Designing a minibinder against the ribonuclease P protein component

The target was the protein component of ribonuclease P from a bacterium of the Terrabacteria group, a subunit that assists the catalytic RNA in maturing transfer RNAs.

Target sequence: MLPGQYRLKNKKAFDATYRNHKIVSDSVITIYCGKSKKDSSLPTRFGFVVSKKYNKRAVKRNRIKRLMRECVRLAIKEKKLDKLNNYMSFIIMPKVSENSFKLKLKDVENSFYKLIQKIK

The starting design was an 81-residue minibinder of three helices: SERLREARRRVEELERRVANNPGDAEARIELAQLRETVLDLLAQINESFGDDMGDEWADALQDIHELFEALDRILEILRNA

The two are predicted to dock like this:
């Protein structure tokens, strides 16, 4: 479970992230990247958004949310991506596709790591 | 909403214009205006849902996310021109 200190707290934080206009995506997920930190001691926070367009069934939407949260939790725990700490926030959402509910943790992880490296 | 449908029409038209003329200087101005329009629509949706960040809120954001992705595609065409 991703600890609450790493979660976006309110709509203003979501708005600030979207306003930064920094987007990377592939066939699995889309990531919106917030502003760079001025102080590296500030926390980085994550939001996860899954609509019914992704899957009509709440169980499946909750499953992909858990996969994305677990992906981020492991990346932080294992210190695999120092680049995450450069930014105030991220919003992560799954791409809509016919078979996206078949995704496994490693599929989400592969996309997440690749996409984070593309952020300039 | 009618504002959202209008924004979608403008984004689709802009994508066609830029595909036909990637050097279109006025397209960058329109792109910036449409980004602000979509951000204003996002703010209105967030206000109308208050503190609710549940499934209905996520569904309402889907159209906004599609518009952001389209605007990003337009930007990439303009950058590569």
């Amino acid at each position: 479970m991703l600890p609450g200190q790493y979660r976006l707290k309110n709509k203003k934080a979501f708005d600030a992230t979207y306003r930064n206009h920094k987007i990377v995506s592939d066939s699995v997920i889309t990531i919106y990247c917030g502003k760079s930190k001025k102080d590296s001691s500030l926390p980085t926070r994550f939001g996860f958004v899954v609509s019914k367009k992704y899957n009509k069934r709440a169980v499946k939407r909750n499953r992909i949310k858990r996969l994305m949260r677990e992906c981020v939790r492991l990346a932080i725990k294992e210190k695999k991506l120092d680049k995450l700490n450069n930014y105030m926030s991220f919003i992560i959402m799954p791409k809509v596709s016919e078979n996206s509910f078949k995704l496994k943790l490693k599929d989400v992880e592969n996309s997440f790591y690749k996409l984070i490296q593309k952020i300039k | 909403s009618e504002r959202l449908r209008e924004a979608r029409r403008r984004v689709e038209e802009l994508e066609r214009r830029v595909a036909n003329n990637p050097g279109d200087a006025e397209a960058r101005i329109e792109l910036a205006q449409l980004r602000e329009t979509v951000l204003d629509l996002l703010a209105q949706i967030n206000e109308s849902f208050g503190d609710d960040m549940g499934d209905e809120w996520a569904d309402a954001l889907q159209d906004i996310h599609e518009l952001f992705e389209a605007l990003d595609r337009i930007l990439e065409i303009l950058r590569n021109a």

The site on the target combined a helical face carrying K11, F14, D15, Y18 and R19 with strand residues including I23, T30, Y32, V49 and M93. Around these lay H21, S51 and the basic side chains K52, K53, R61 and K95. The binder met this surface with helix 2, helix 3 and the loop between them.

All structures and outcomes here were computed, and none was confirmed by experiment. Each step was made on the best design so far, called the incumbent, and compared with it.

Step 1 was A43→I/Q62→L/F68→W. In helix 2 of the binder, A43 had grazed target D15. In helix 3, Q62 had hydrogen-bonded to target S51 and rested against target K53, while F68 had packed against target Y18 and Y32. Placed in the incumbent, the three substitutions shifted predicted binding very unfavorably, and they were dropped. The variant had no reliable pose from which to read contacts. Crowding by the larger side chains or loss of the glutamine's hydrogen bond could have been responsible, but no substitution could be singled out.

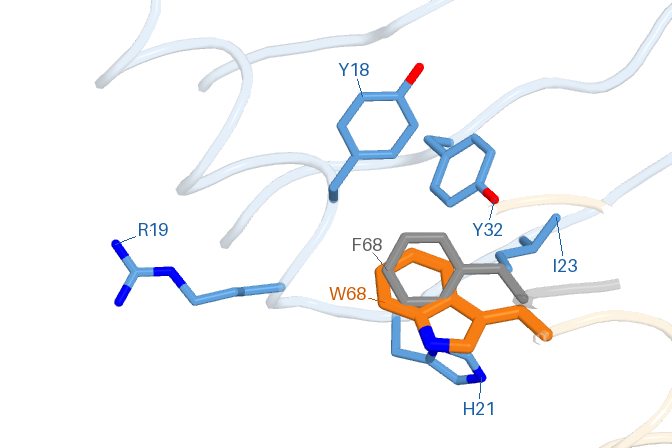
F68→W beside target Y18, R19, H21, I23 and Y32, with the old side chain in gray, the new one in orange and target residues in blue. Only one of the repeated predictions is pictured each time, with dashes for its possible hydrogen bonds; the text goes by what most predictions agree on, which may be fewer bonds.

Step 2 was N46→D in helix 2, where the asparagine had lain against target K11 and hydrogen-bonded to target D15. Relative to the incumbent, this weakened the predicted association and was not kept. The aspartate still touched K11 but lost the hydrogen bond, and the salt bridge from binder E36 to target R19 also disappeared. Replacing a neutral hydrogen-bond donor with a carboxylate probably introduced repulsion from D15.

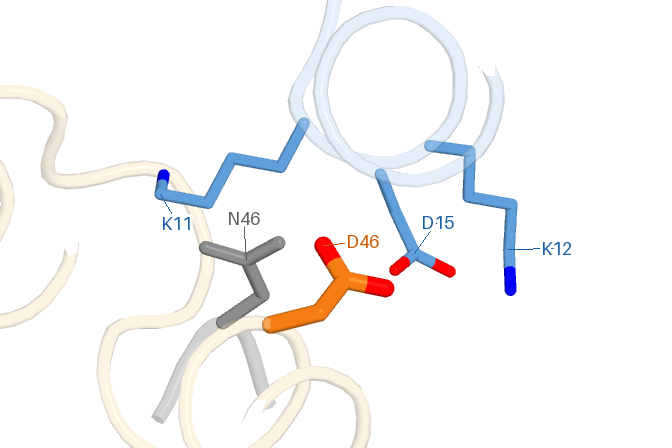
N46→D near target K11, K12 and D15.

Step 3 was R35→Q in helix 2, where the arginine had leaned on target H21. Against the incumbent, the computed binding was stronger, and the variant took its place. Q35 itself held no lasting contact with the target. Binder L39 gained a backbone hydrogen bond to target R19 and binder L42 reached target D15, while several polar contacts were lost, including the hydrogen bond from binder N46 to D15. These mixed changes did not explain the gain, though removing a positive charge facing a basic target may have helped.

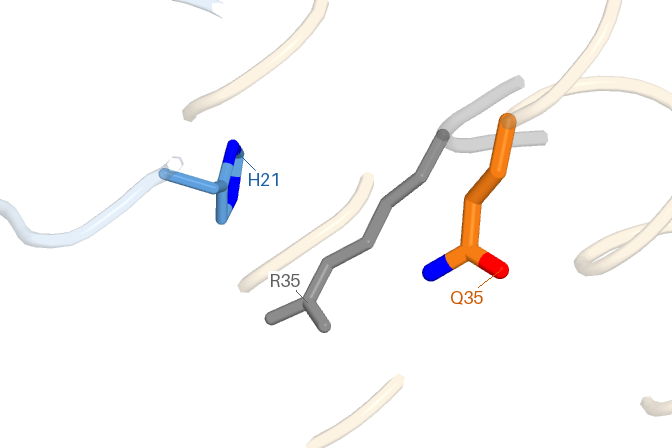
R35→Q next to target H21.

Step 4 was M53→F in the binder's loop, where the methionine had packed against target N10, K11 and F14. The variant's predicted binding was stronger than the incumbent's, so F53 was carried forward alongside Q35. The phenylalanine touched the same residues, and binder N46 recovered its hydrogen bond to target D15. A rigid ring may have settled the loop against F14 and the aliphatic part of K11 in this particular background, although its unchanged partners left that uncertain.

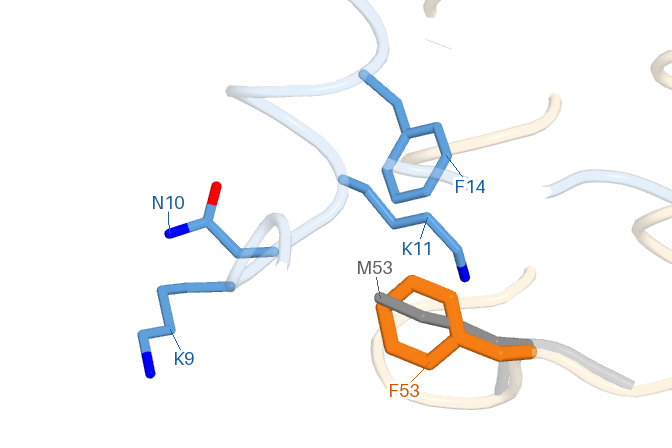
M53→F among target K9, N10, K11 and F14.

Step 5 was E12→S/L31→A/F68→L. Binder E12 in helix 1 and L31 in helix 2 had made no sustained contact with the target, while F68 had by then been lying against target Y18, H21 and Y32. Put simply, the set was predicted to make the binder stick more tightly, and it became the incumbent. S12 and A31 stayed out of contact, and L68 kept only Y18. Binder Q35 now hydrogen-bonded to H21 as binder D72 let go of it, and binder E36 regained its salt bridge to target R19. The smaller side chains may have let helix 2 settle differently, but the credit belonged to the set as a whole.

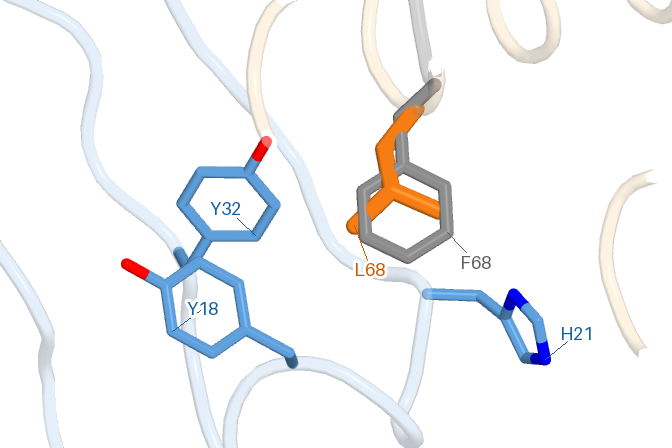
F68→L facing target Y18, H21 and Y32.

Step 6 was D59→E in helix 3. The aspartate had sat against target K52, forming a salt bridge to its side chain and a hydrogen bond to its backbone. The substitution was expected to leave binding about as it was, and D59 stayed. The glutamate kept the backbone hydrogen bond and also touched target S51, but lacked the salt bridge. The extra packing may have offset that loss, or the exposed charge pair may have been worth little.

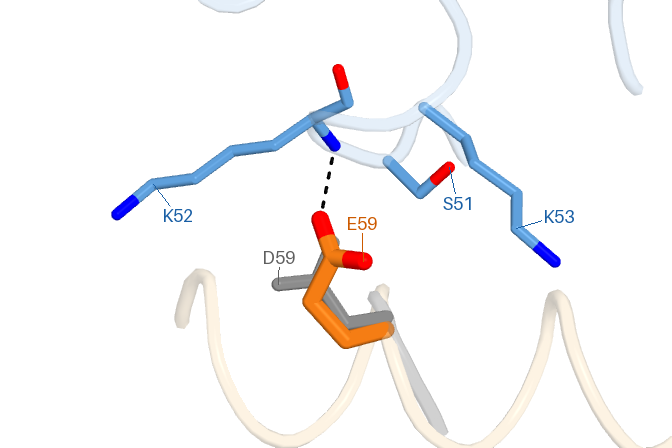
D59→E alongside target S51, K52 and K53.

Step 7 was D72→H, farther along helix 3, where the aspartate had rested on target I23. In the incumbent, this left modelled binding roughly where it was, and it was not adopted. The histidine also rested on I23, and binder E69 picked up a hydrogen bond to target T30. This contact at the edge of the site apparently did not depend on a negative charge.

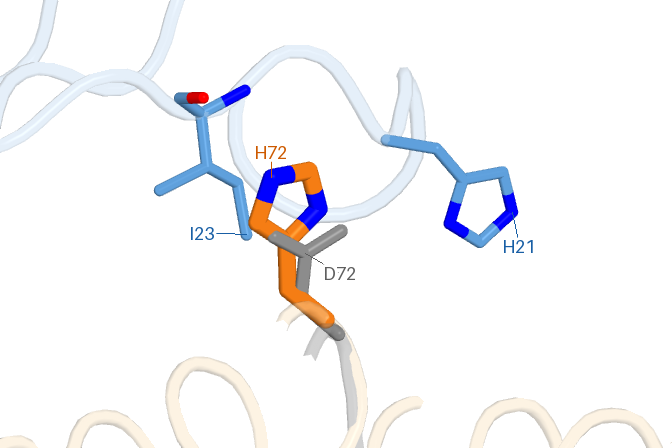
D72→H near target H21 and I23.

Step 8 was L39→F in helix 2. The leucine had packed against target Y18, R19 and H21, with a backbone hydrogen bond to R19. The substitution did not appreciably alter the predicted association, so the incumbent stood. The ring touched R19 and H21 but not Y18. Binder L68 also left Y18 for H21, and binder E69 lost a salt bridge to target K95 while binder D63 gained one to target K53. The added bulk seemed to redistribute contacts with no net benefit.

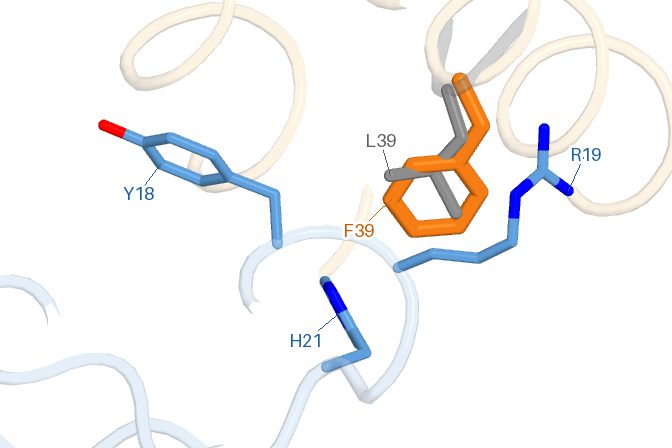
L39→F against target Y18, R19 and H21.

Step 9 was F53→Q/H65→I/D72→Y. Binder F53 had covered target N10, K11 and F14, and D72 had touched target I23. H65, in helix 3, had packed against target T30, Y32 and M93 and hydrogen-bonded to Y32. Compared with the incumbent, predicted binding was far weaker, and the set was discarded. Q53 kept only F14 and added a hydrogen bond to the backbone of target L8. I65 touched target Y18 and M93 but lost T30 and Y32, while Y72 remained on I23. Reduced hydrophobic cover in the loop and loss of the histidine's hydrogen bond were both plausible causes, and this step could not separate them.

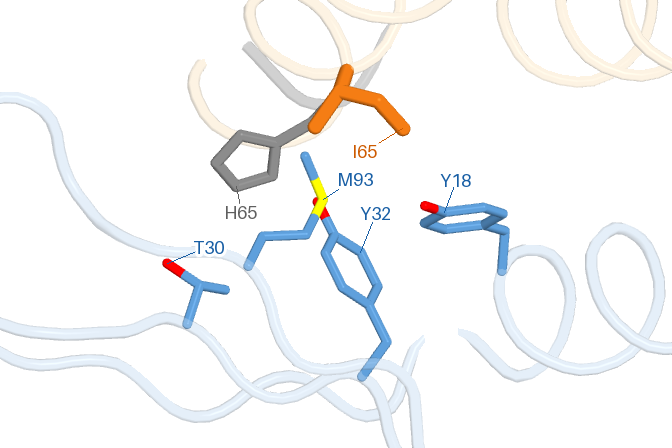
H65→I among target Y18, T30, Y32 and M93.

Step 10 was E36→W/L42→K/E69→Y. In helix 2, E36 had formed a salt bridge with target R19 and L42 had packed on target Y18, while E69 in helix 3 had paired with target K95. This variant's modelled binding was weaker than that of the incumbent, which was retained. The binder shifted its pose. W36 found no stable partner, Y69 lay against target H21, and K42 paired with target D15 but came close to the like charge of R19. Trading two acids and a leucine for two aromatics and a lysine probably suited this basic surface poorly, though the individual effects were unknown.

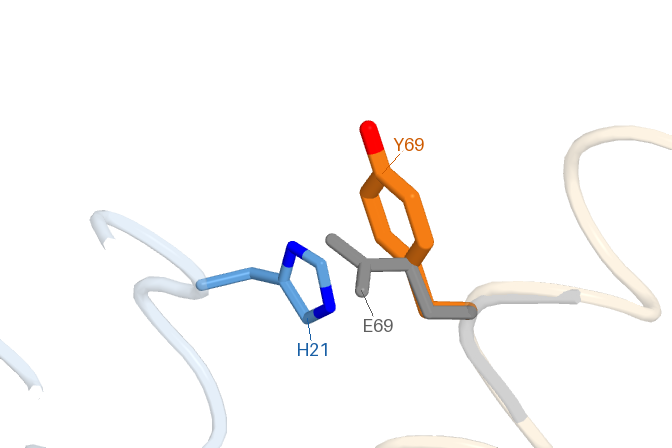
E69→Y near target H21, with the old binder laid onto the new pose.

Step 11 was D51→N in the loop, where the aspartate had only brushed target K11. The binder was predicted to stick much as before, and D51 was kept. The asparagine made the same marginal contact, suggesting that the charge here contributed little.

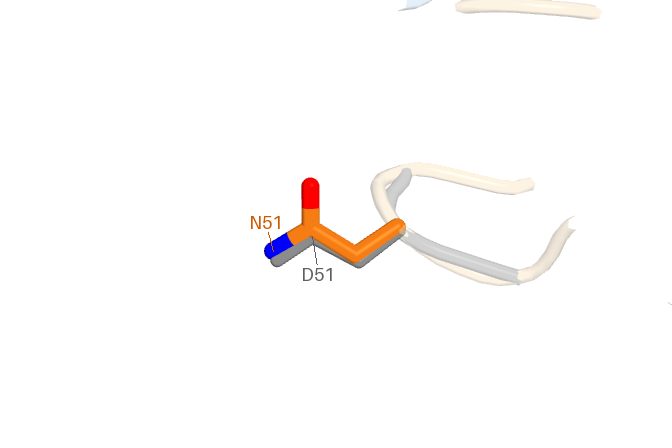
D51→N, with no target residue close enough to be drawn.

Step 12 was N46→E. The binder's asparagine had been packed against target K11 and D15 and hydrogen-bonded to D15. The substitution was expected to weaken binding severely and was rejected. No dependable pose emerged. As with aspartate in step 2, repulsion from D15 was the likely cause, and the longer side chain may have added crowding. Since step 3 had improved despite losing the hydrogen bond to D15, the added charge seemed a better explanation than the missing bond alone.

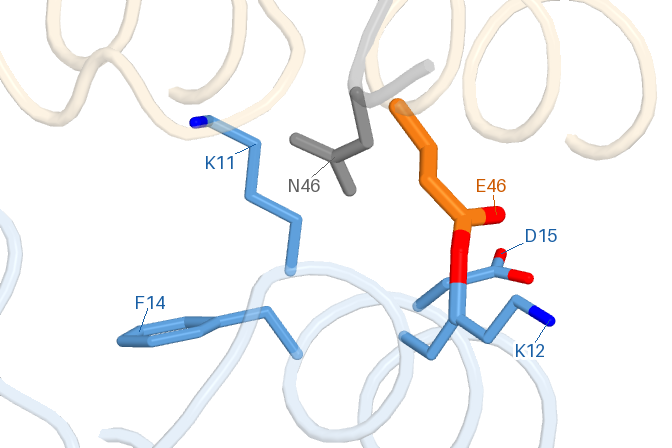
N46→E near target K11, K12, F14 and D15.

Step 13 was D40→E in helix 2, where the aspartate had formed a salt bridge with target R19. Placed in the incumbent, it left predicted binding essentially unmoved and was not carried on. The glutamate only skimmed R19, and binder L39 lost its backbone hydrogen bond to that residue. Binder E36 still paired with the arginine, which may have made a second salt bridge dispensable.

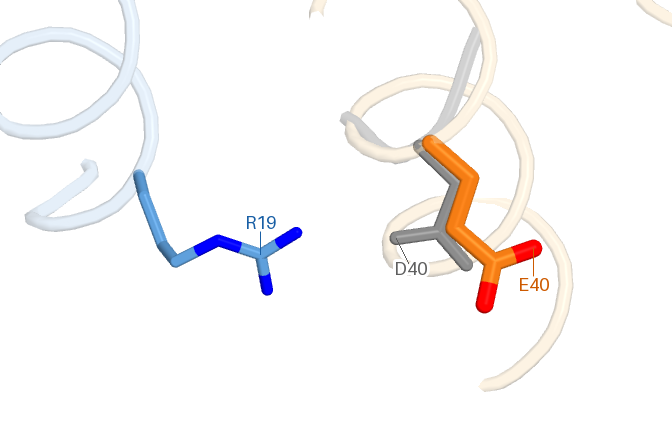
D40→E beside target R19.

Step 14 was D52→V in the loop, where the binder's aspartate had made a backbone hydrogen bond with target K11. The computed association was about unchanged relative to the incumbent, which stayed in place. The valine preserved that bond, consistent with a contact that relied on the loop's main chain more than on its side chain.

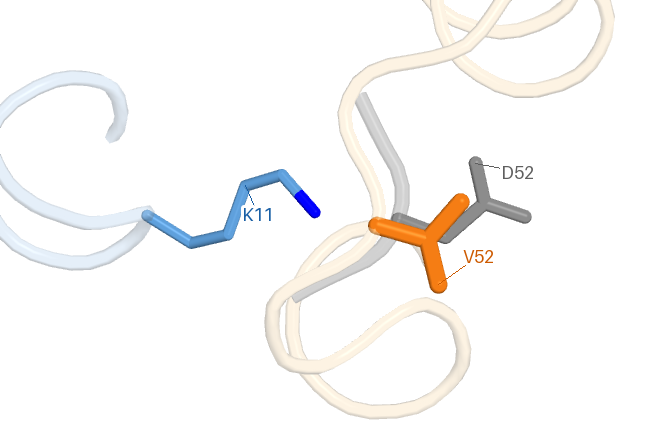
D52→V beside target K11.

Step 15 was F53→M, which restored the original loop residue where the phenylalanine had packed against target N10, K11 and F14. Against the incumbent, predicted binding was roughly equivalent, and F53 remained. The methionine covered the same residues. The advantage of phenylalanine in step 4 thus did not reappear after the substitutions of step 5, suggesting that it depended on context and that either large hydrophobic side chain could serve.

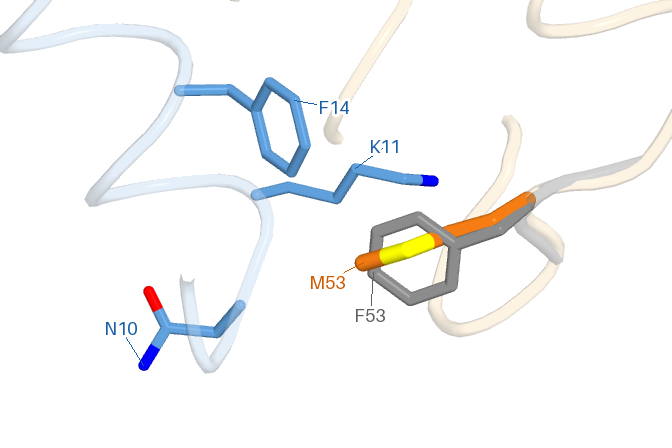
F53→M against target N10, K11 and F14.

Step 16 was E36→D, shortening the helix 2 side chain that had formed a salt bridge with target R19. The variant's predicted binding was on par with the incumbent's, and it was set aside. The aspartate hardly reached R19. Mirroring step 13, the other acid, binder D40, was still there to pair with the arginine and may have sufficed.

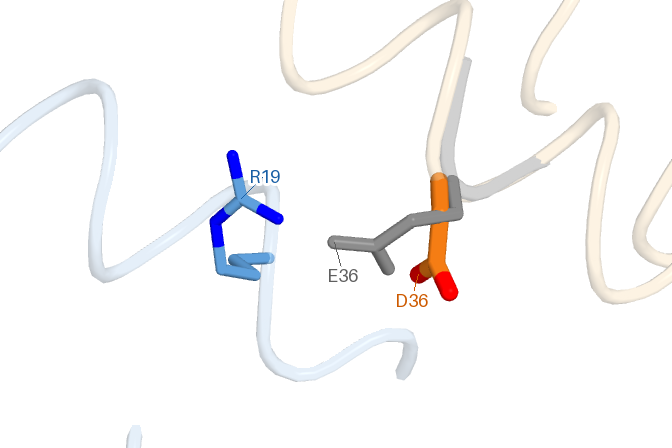
E36→D beside target R19.

Step 17 was E69→P in helix 3, where the glutamate had made a salt bridge with target K95. In the prediction, this made the binder stick far less tightly, and E69 was kept. The proline made only glancing contact with target I23 and Y32. The same salt bridge had vanished in step 8 without a net cost, so the backbone was the likelier problem. Proline cannot donate a helical hydrogen bond and may have distorted the stretch carrying binder H65 and L68.

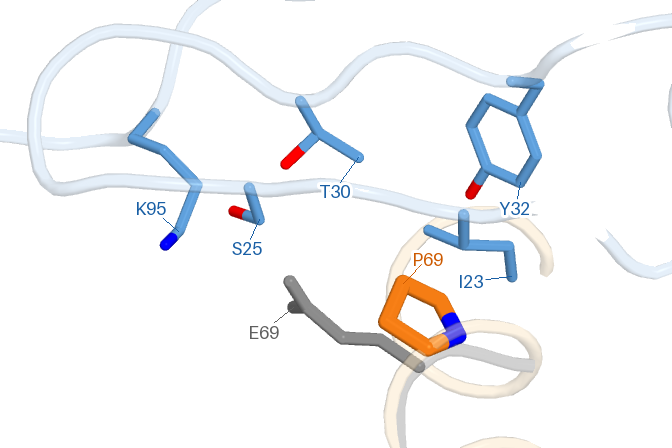
E69→P near target I23, S25, T30, Y32 and K95.

Step 18 was E36→Q, which removed the charge from the binder side chain that had paired with target R19. It was expected to leave binding about the same, and the incumbent held. The glutamine lightly touched R19 and target H21. Together with step 16, this suggested that the E36 salt bridge was optional, and that its loss alone was unlikely to explain step 10.

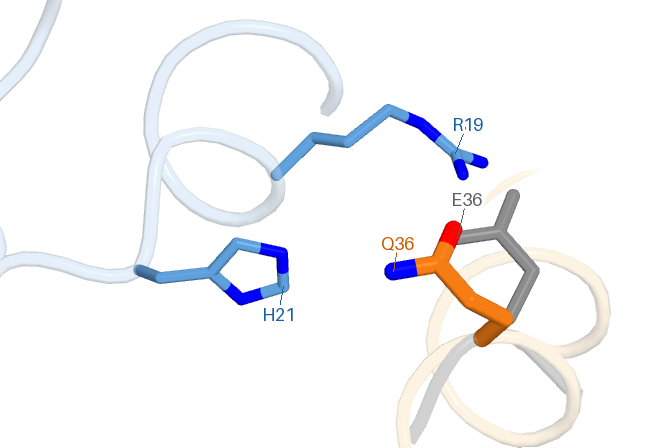
E36→Q near target R19 and H21.

Step 19 was L39→A, at the helix 2 position that had packed against target Y18, R19 and H21 and made a backbone hydrogen bond to R19. In the incumbent, it left modelled binding near where it was and was not adopted. The alanine kept both contacts with R19 but lost Y18 and H21. Binder E36 replaced Q35 as the hydrogen-bond partner of H21, and binder L68 reached target Y32. As with phenylalanine, neighboring contacts appeared to adjust to the change in size.

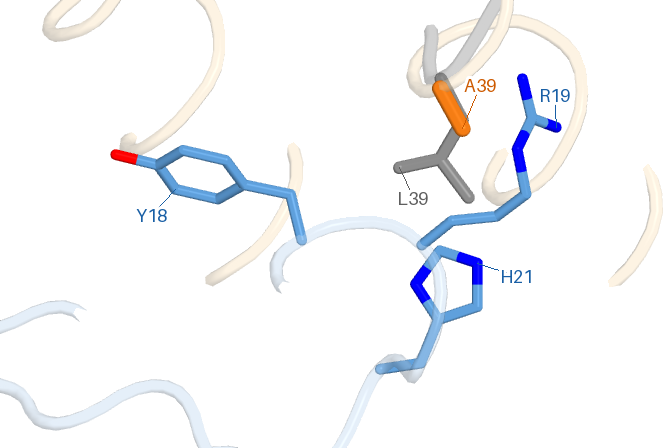
L39→A facing target Y18, R19 and H21.

The best design overall was the one from step 5, carrying E12→S/L31→A/R35→Q/M53→F/F68→L. Its predicted binding was far stronger than that of the starting design, and its interface was modelled with confidence.

Final sequence: SERLREARRRVSELERRVANNPGDAEARIEAAQLQETVLDLLAQINESFGDDFGDEWADALQDIHELLEALDRILEILRNA

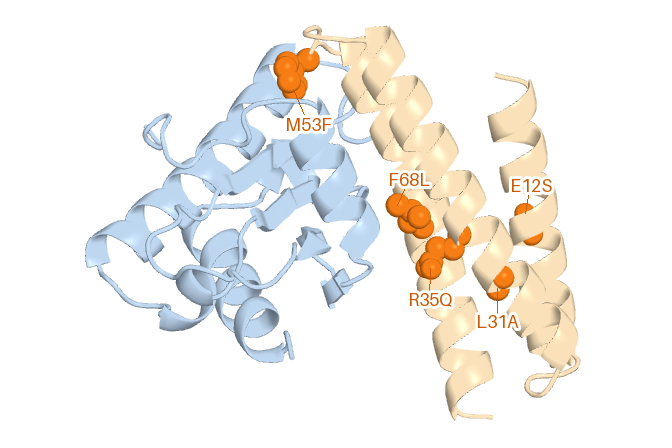
The whole final complex, with the target in pale blue, the binder in pale orange and side chains that differ from the start as orange spheres.

The predictions favored a binder that covered target F14, Y18 and V49 with hydrophobic side chains, supplied by binder L42, F53, W57, L61 and L68, with methionine also acceptable at 53. Binder H65 packed against the target's strands and hydrogen-bonded to Y32, Q62 hydrogen-bonded to target S51, and the loop backbone at binder 50 and 52 held target K11. W57 and L61 were never varied, and positions 42, 62, 65 and 68 changed only in combinations, so their roles were inferred mainly from the structures.

The clearest preferences were for neutral asparagine over either acid at binder 46, opposite target D15, and for glutamine over arginine at binder 35, by target H21. Binder acids met target R19, K52, K53, R61 and K95 around the rim, but single salt bridges from binder 36, 40 and 59 could be lost without predicted cost, and positions 39, 51, 52 and 72 also tolerated the single substitutions tried. The predictions argued against a negative charge at binder 46 and a proline at 69 in helix 3, and, less specifically, against combinations that added bulk at the interface while removing its polar contacts.